# A nanobody against an enterococcal Aha1-like protein

The surface this nanobody covers is a patchwork of strands, loops and helices, with aromatic side chains lying among acidic ones. It belongs to an Enterococcus protein containing an Activator of Hsp90 ATPase homologue 1/2-like C-terminal domain.

Target: MKLYHQENKIFFQQELVIHTSVSKVWQLLTTTEGLAKWFPELDAEHLTEKNVLTFKADGFKAEMDVLAYDKPTYFKLMWDSGEISFRLKENIPNETNLDFLEILPDSFPNLYQDIAGWHYELRRLKGAAEGKEVIFTADCIKQKAEEMRRMMEEQRKLDK

Starting nanobody: QVQLVESGGGLVQPGGSLRLSCAASRSVEGYNFVGWYRQAPGKERESVASHSSNGEAAYADSVKGRFTISRDNAKNTVYLQMNSLKPEDTAVYYCTTISLFHREPSWGQGTQVTVSS

The two are predicted to dock like this:
């Protein structure tokens, strides 16, 4: 995991090894059925026709523009005022490297909460791909967000 | 949890205007989206307008060009300016806040808008 600040933006990079095929991971990222297994608020109904993913919560909808779509290796989209990307490489059959990158402006609302959310959500993606259940609470996200905030503060001190 | 109180609803003739206000108990800057929803009798609740953290506004097709969402962060207030009102706009209007990883939206009580001759 890498967490760093550059040019008024925060970068969160997480690499995971997922014990399944690249095509299975791609399906989990890019289809409504796949997303429902690890991030049920996201919907791919308009991915091909409108080049968007839709965030839905209790009747609220927001569209997130897809910035890159290179099946089955690279998927990048807007994430509110920031962006997220998924880069996939199959090292050997049924072993996929995921390189996740989130880039958030300093003005991103509750930014460490969002980064901590992705920390746990990526583990749910891995679990879904491997047939394992991953459970976390709002308190887990809150504690991870505070840990990440402290890590960033310490990194900025060392950079001076 | 933020508390939201809507106001500014009422009875208005077709073609009239209303400005809805949504007072928040704390800053809404910590939310990815703020928005307005409505529910007409016998219909499902629908999104009317939303305002993202980067200042972009989005509108339902039925209200585009007639409604404007805005916010005043100094007053912790979200507004919906409604112009050229039609009978079809008759509904209870709700204010809400949304976070991408706090998946429980906050809702107000709603304010009634009635457009009738």
């Amino acid at each position: 995991m890498k967490l760093y600040h550059q040019e008024n933006k925060i970068f969160f990079q997480q690499e995971l090894v997922i014990h399944t095929s690249v095509s299975k991971v791609w399906q989990l990222l890019t289809t409504t059925e796949g997303l429902a297994k690890w991030f049920p608020e996201l919907d791919a109904e308009h991915l091909t026709e409108k080049n968007v993913l839709t965030f839905k919560a209790d009747g609220f909808k927001a569209e997130m523009d897809v910035l890159a779509y290179d099946k089955p290796t690279y998927f990048k989209l807007m994430w509110d005022s920031g962006e997220i990307s998924f880069r996939l490489k199959e090292n050997i059959p049924n072993e996929t490297n995921l390189d996740f990158l989130e880039i958030l402006p300093d003005s991103f609302p509750n930014l460490y909460q969002d980064i901590a959310g992705w920390h746990y959500e990526l583990r749910r993606l891995k679990g879904a791909a491997e047939g394992k259940e991953v459970i976390f609470t709002a308190d887990c996200i809150k504690q991870k967000a505070e840990e990440m905030r402290r890590m960033m503060e310490e990194q900025r001190k060392l950079d001076k | 949890q933020v508390q939201l109180v809507e106001s500014g609803g009422g009875l208005v003739q077709p073609g009239g205007s209303l400005r809805l206000s949504c007072a928040a108990s704390r800053s809404v800057e910590g939310y990815n989206f703020v928005g307005w929803y409505r529910q007409a009798p016998g219909k499902e609740r629908e999104s009317v307008a939303s305002h993202s953290s980067n200042g972009e506004a989005a509108y339902a097709d039925s209200v585009k060009g007639r409604f404007t969402i805005s916010r005043d962060n100094a007053k912790n207030t979200v507004y919906l300016q409604m112009n050229s009102l039609k009978p079809e706009d008759t509904a209870v209007y709700y204010c809400t806040t949304i976070s991408l990883f706090h998946r429980e939206p906050s809702w107000g009580q709603g304010t009634q808008v009635t457009v009738s001759s």

All structures and binding effects here are computed, and none has been tested experimentally. Residues are numbered sequentially along each chain, not by an antibody scheme. Every mutation is in the nanobody, and each mutant is compared with the parent, the best design so far.

## The Asp80 loop and the aromatic patch

Is the S50G/S53G mutant predicted to lose affinity? Yes, heavily, and it has no reliable docked position. In the parent's CDR2, Ser50 rests on target Phe60, while Ser53 hydrogen-bonds to target Asp80. Glycines remove both side chains and may loosen the loop.

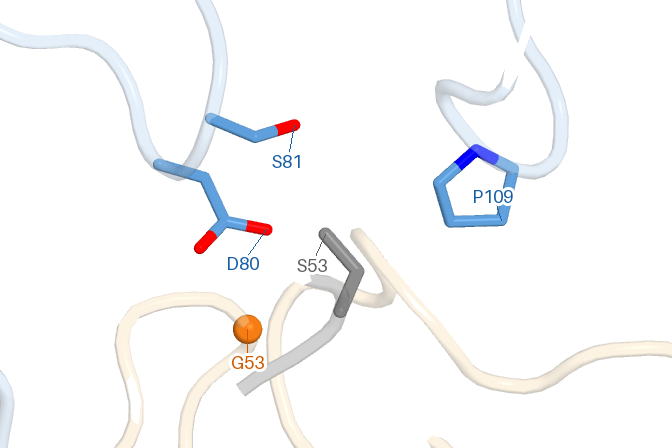
S53G near target Asp80, Ser81 and Pro109, with the old side chain gray, the new one orange and target residues blue. The close-ups each come from a single predicted structure, whose polar contacts are dashed; the description keeps to bonds found in a majority of the models.

Is I98W/F101G predicted to bind more strongly? No, far more weakly, with its placement uncertain. In CDR3, Ile98 lies against target Phe55 and Phe60, and Phe101 fills a pocket of target Phe39, Trp79, Asp114, Gly117, Trp118 and Glu121. Glycine would leave that pocket empty, and tryptophan may crowd its neighbors.

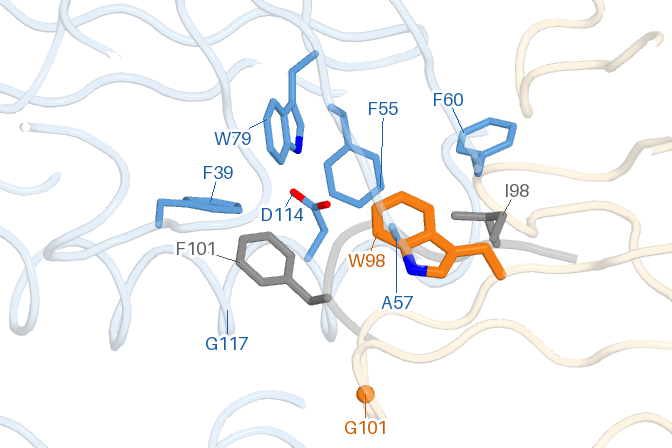
F101G and I98W, laid onto the parent's pose, near target Phe39, Phe55, Phe60 and Trp79.

Would G30A/S53K be preferred over the parent? No, the parent is modeled to bind far better, and the mutant cannot be placed confidently. CDR1's Gly30 only grazes target Pro109 and Asn110. Lysine might seem to suit target Asp80, but may be too long to replace serine's close hydrogen bond.

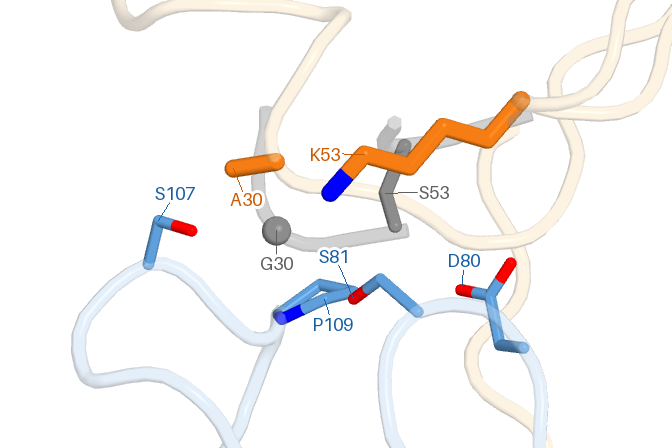
S53K and G30A near target Asp80 and Pro109.

Does G30V/F33M lose affinity in the model? Yes, sharply, leaving no dependable pose. CDR1's Phe33 lies on target Phe60 and Ala62. Methionine gives up that flat ring and valine restricts the backbone at 30, though neither can be blamed alone.

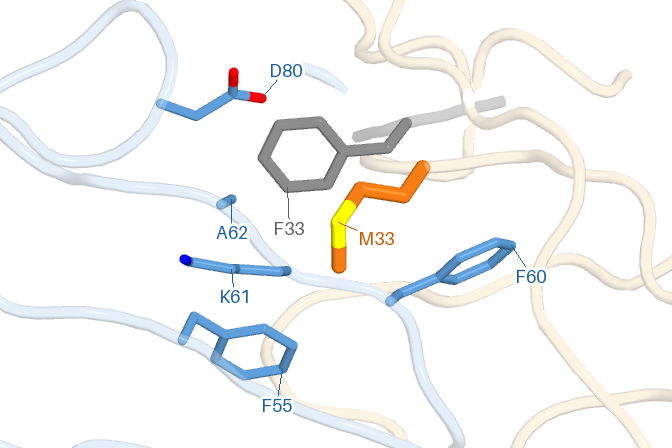
F33M near target Phe55, Phe60 and Ala62.

Is S99L/L100N expected to bind more strongly? No, much more weakly, with no clear docking. In CDR3, Ser99 skims target Phe55, while Leu100 nestles against target Phe55, Met64 and Trp79. A polar amide probably suits these oily surroundings poorly.

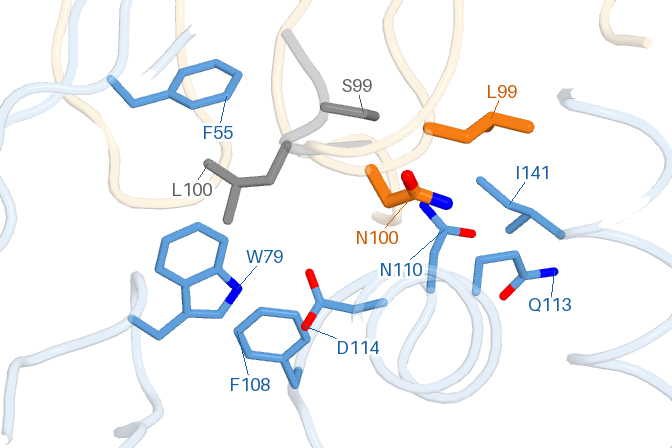
L100N and S99L near target Phe55 and Trp79.

Would F101G/R103E be preferred? No, predictions strongly favor the parent and leave the mutant's position unresolved. Besides emptying the pocket, it removes Arg103's salt bridges to target Glu41 and Glu121, substituting a charge they should repel.

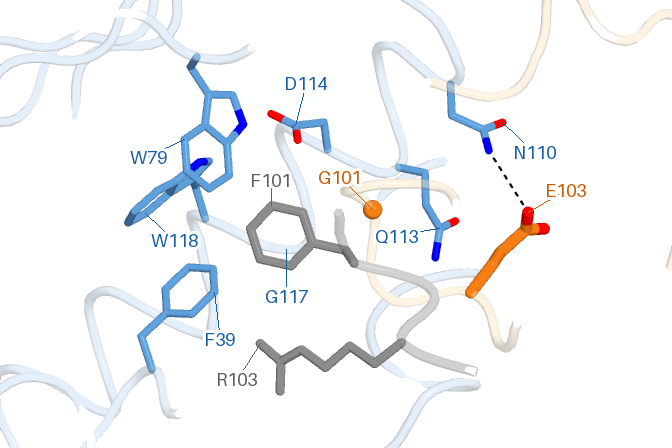
F101G and R103E near target Phe39, Trp79 and Trp118.

Is S52L/L100F predicted to lose affinity? No, it gains affinity and becomes the parent. CDR2's Leu52 leans on target Asp80, which serine hardly reached. Phe100 keeps target Phe55 and Trp79 and adds Asp80, while framework Tyr37 and Ser47 gain hydrogen bonds to the target's backbone. The larger nonpolar side chains may fill the interface better together.

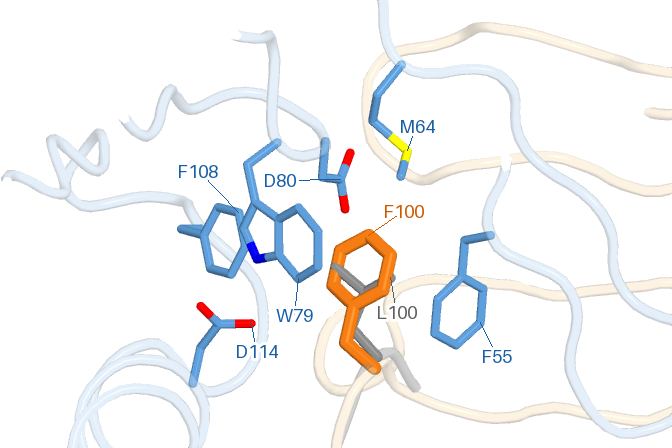
L100F near target Phe55, Met64, Trp79 and Asp80.

## Around CDR1, CDR2 and the helical pocket

Is N32V/S53R predicted to bind more strongly than this new parent? No, far more weakly, and no convincing pose emerges. The nanobody's Asn32 and Ser53 both hydrogen-bond to target Asp80. Valine cannot do so, and arginine may be too bulky here.

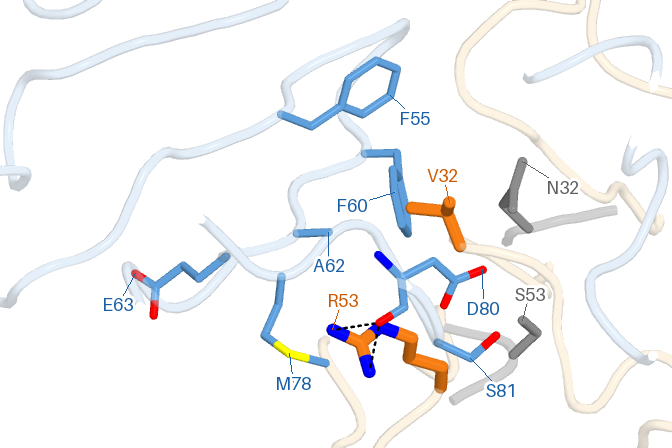
S53R and N32V near target Asp80 and Ser81.

Would N54S/F101L be preferred? No, the parent's computed binding is far better. CDR2's Asn54 hydrogen-bonds with target Asp80 and touches Ser81, whereas serine only brushes Asp80. Leu101 meets the same pocket residues as phenylalanine but may fill the space less well. Either mutation could be responsible.

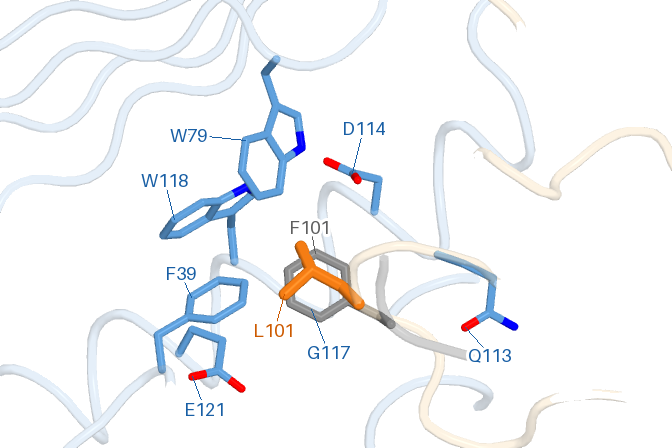
F101L near target Phe39, Trp79 and Trp118.

Does G35M/L52Y lose predicted affinity? Yes, it does. CDR1's Met35 now presses on target Phe60, and Tyr52 leaves target Asp80 for Phe60 and Lys61. Meanwhile, nanobody Tyr37 loses its packing on Phe60, and Ser47 and Asn54 each lose a hydrogen bond, suggesting that the added bulk displaces useful contacts.

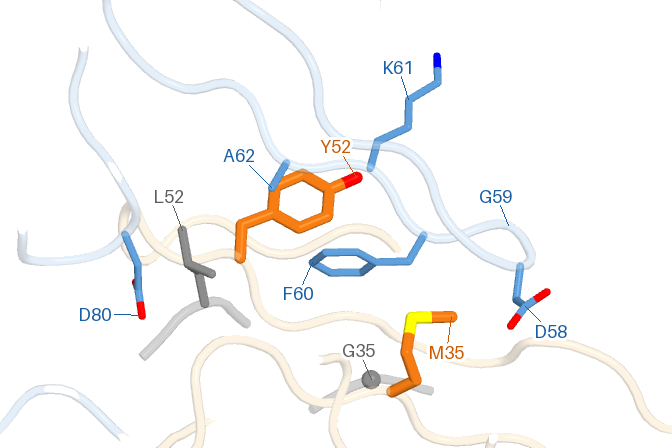
L52Y and G35M near target Phe60, Lys61 and Asp80.

Is N32I/N54Q modeled to bind more strongly? No, much more weakly. Ile32 touches target Asp80, Phe108 and Pro109, and Gln54 retains only target Ser81. Both asparagines' hydrogen bonds to Asp80 vanish, and nonpolar contact seems a poor exchange.

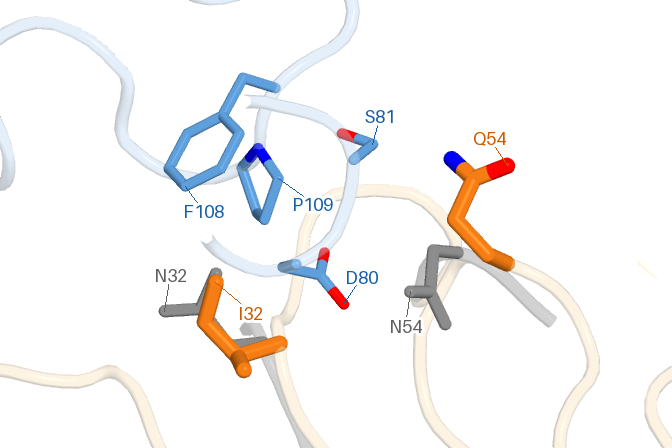
N32I and N54Q near target Asp80, Ser81, Phe108 and Pro109.

Would F100W/F101E be preferred? No, the parent is expected to bind far better. The pose shifts, with Trp100 spreading onto target Phe60 and Ala62. Glu101 leaves the pocket, hydrogen-bonds to target Asn110 and sits near the similarly charged Asp114. The vacancy and the repulsion probably both hurt.

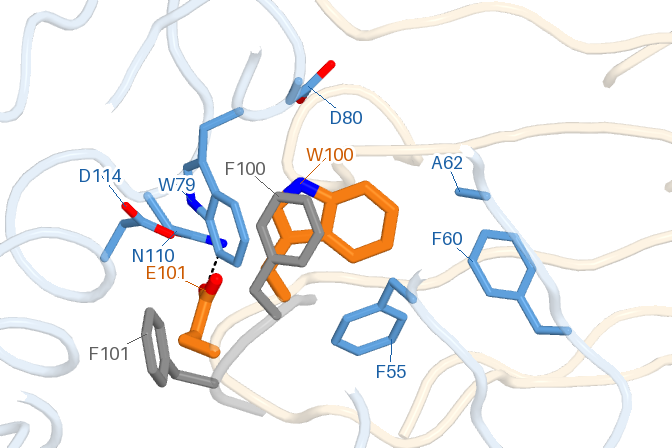
F100W and F101E near target Phe55, Trp79, Asn110 and Asp114.

## The strands and their edges

Is G30D/F33I predicted to lose affinity? No, it gains, and both mutations carry forward. Like glycine, Asp30 only grazes target Pro109 and Asn110. Ile33 keeps target Phe55 but gives up Phe60 and Ala62, while framework Ser47 settles onto Phe60. These contacts do not clearly explain the gain.

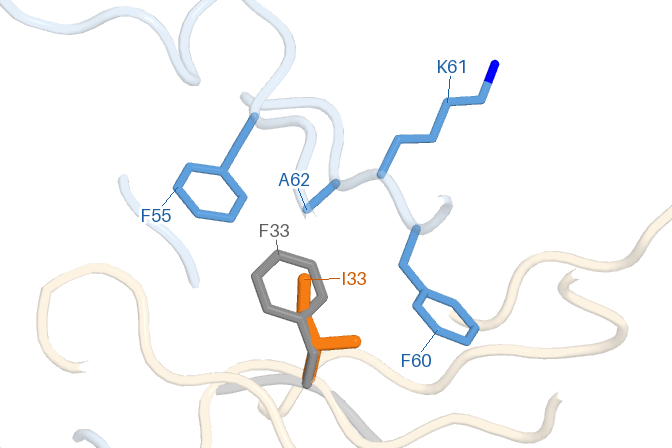
F33I near target Phe55, Phe60 and Ala62.

Is E56Q/P105R predicted to bind more strongly? Yes, and it becomes the parent. CDR2's Glu56 scarcely met target Glu63, whereas neutral Gln56 packs against it and hydrogen-bonds to its backbone. In CDR3, Arg105 forms a salt bridge with target Asp58, where proline had no lasting contact. Both changes plausibly suit this acidic surface.

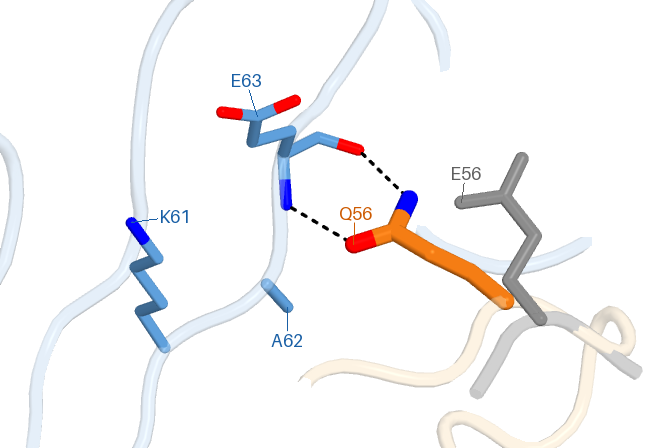
E56Q near target Lys61, Ala62 and Glu63.

## The CDR3 tip and its neighbors

Would F100Y/F101Y be preferred? No, the model favors the parent by far. Tyr100 keeps its neighbors and hydrogen-bonds to target Asp80, but nanobody Asn32 and Asn54 each lose a bond there. Tyr101 swings out toward target Asn110 and Gln113, perhaps because the pocket cannot accommodate a hydroxyl.

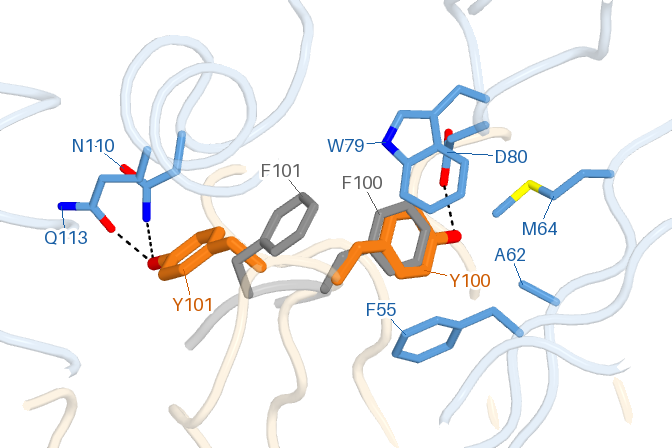
F101Y and F100Y near target Trp79, Asp80, Asn110 and Gln113.

Does I98V/F100I lose computed affinity? Yes, a great deal. The pose shifts, Val98 loses target Phe60, and Ile100 abandons target Met64, Trp79 and Asp80 for Phe39 and Glu41, keeping Phe55. These smaller, branched side chains may seat CDR3 poorly.

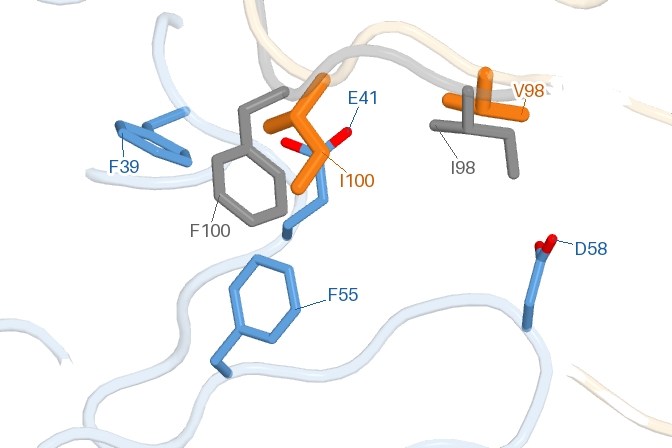
F100I and I98V near target Phe39, Glu41, Phe55 and Asp58, with the parent laid onto the new pose.

Is G35W/F100W expected to bind more strongly? No, far more weakly, without a trustworthy pose. Gly35 lies just beside target Phe60, and Phe100 already fits against target Phe55, Met64, Trp79 and Asp80. Tryptophan may overfill either site.

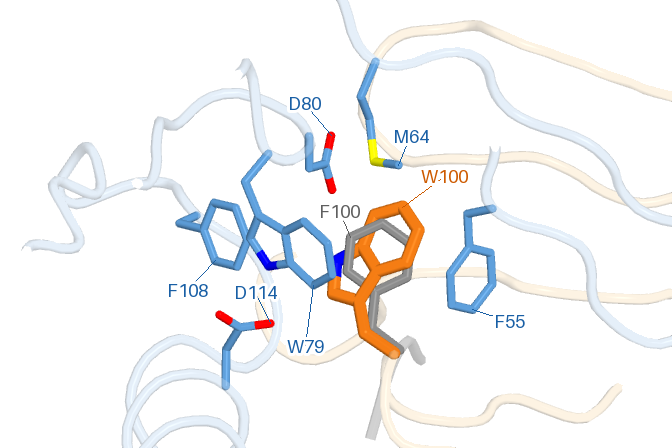
F100W near target Phe55, Met64, Trp79 and Asp80.

Would S53M/Q56K be preferred? No, the parent is predicted to bind better. Met53 keeps target Pro109 but bonds to Asp80 only through its own backbone. Lys56 trades target Glu63 for a salt bridge with Asp65, which apparently does not make up for the lost contacts.

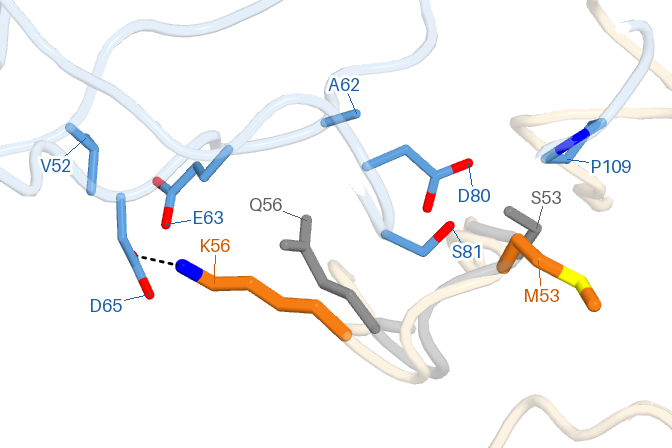
S53M and Q56K near target Glu63, Asp65, Asp80 and Pro109.

## What this target wants

The best design combines G30D, F33I, S52L, E56Q, L100F and P105R. It is predicted to bind far better than the start, through a confidently modeled interface.

Final nanobody: QVQLVESGGGLVQPGGSLRLSCAASRSVEDYNIVGWYRQAPGKERESVASHLSNGQAAYADSVKGRFTISRDNAKNTVYLQMNSLKPEDTAVYYCTTISFFHRERSWGQGTQVTVSS

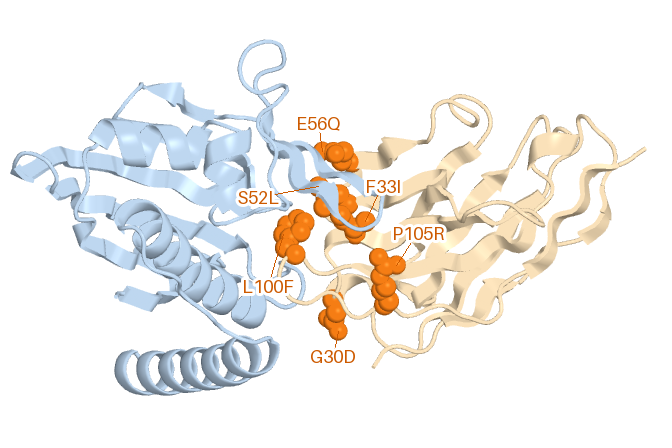
The final complex, with the target pale blue, the nanobody pale orange and the mutated side chains as orange spheres.

The predictions favor phenylalanines at nanobody positions 100 and 101, one against target Phe55, Met64 and Trp79, the other in the pocket beside Trp118. Nonpolar Ile33 and Ile98 cover target Phe55 and Phe60, supported by framework Tyr37 and Ser47. Target Asp80 appears to want compact hydrogen-bonding partners, namely nanobody Asn32, Ser53 and Asn54, with Leu52 packed alongside. At the acidic edges, the models favor neutral Gln56 by target Glu63, and Arg103 and Arg105 opposite target Glu41 and Asp58.

They disfavor designs with bulk at 35, long side chains at 53, nonpolar replacements at 32, or any of the substitutes tried for Phe100 and Phe101. Because the mutations came in pairs, these preferences are inferences about each position's share of the effect.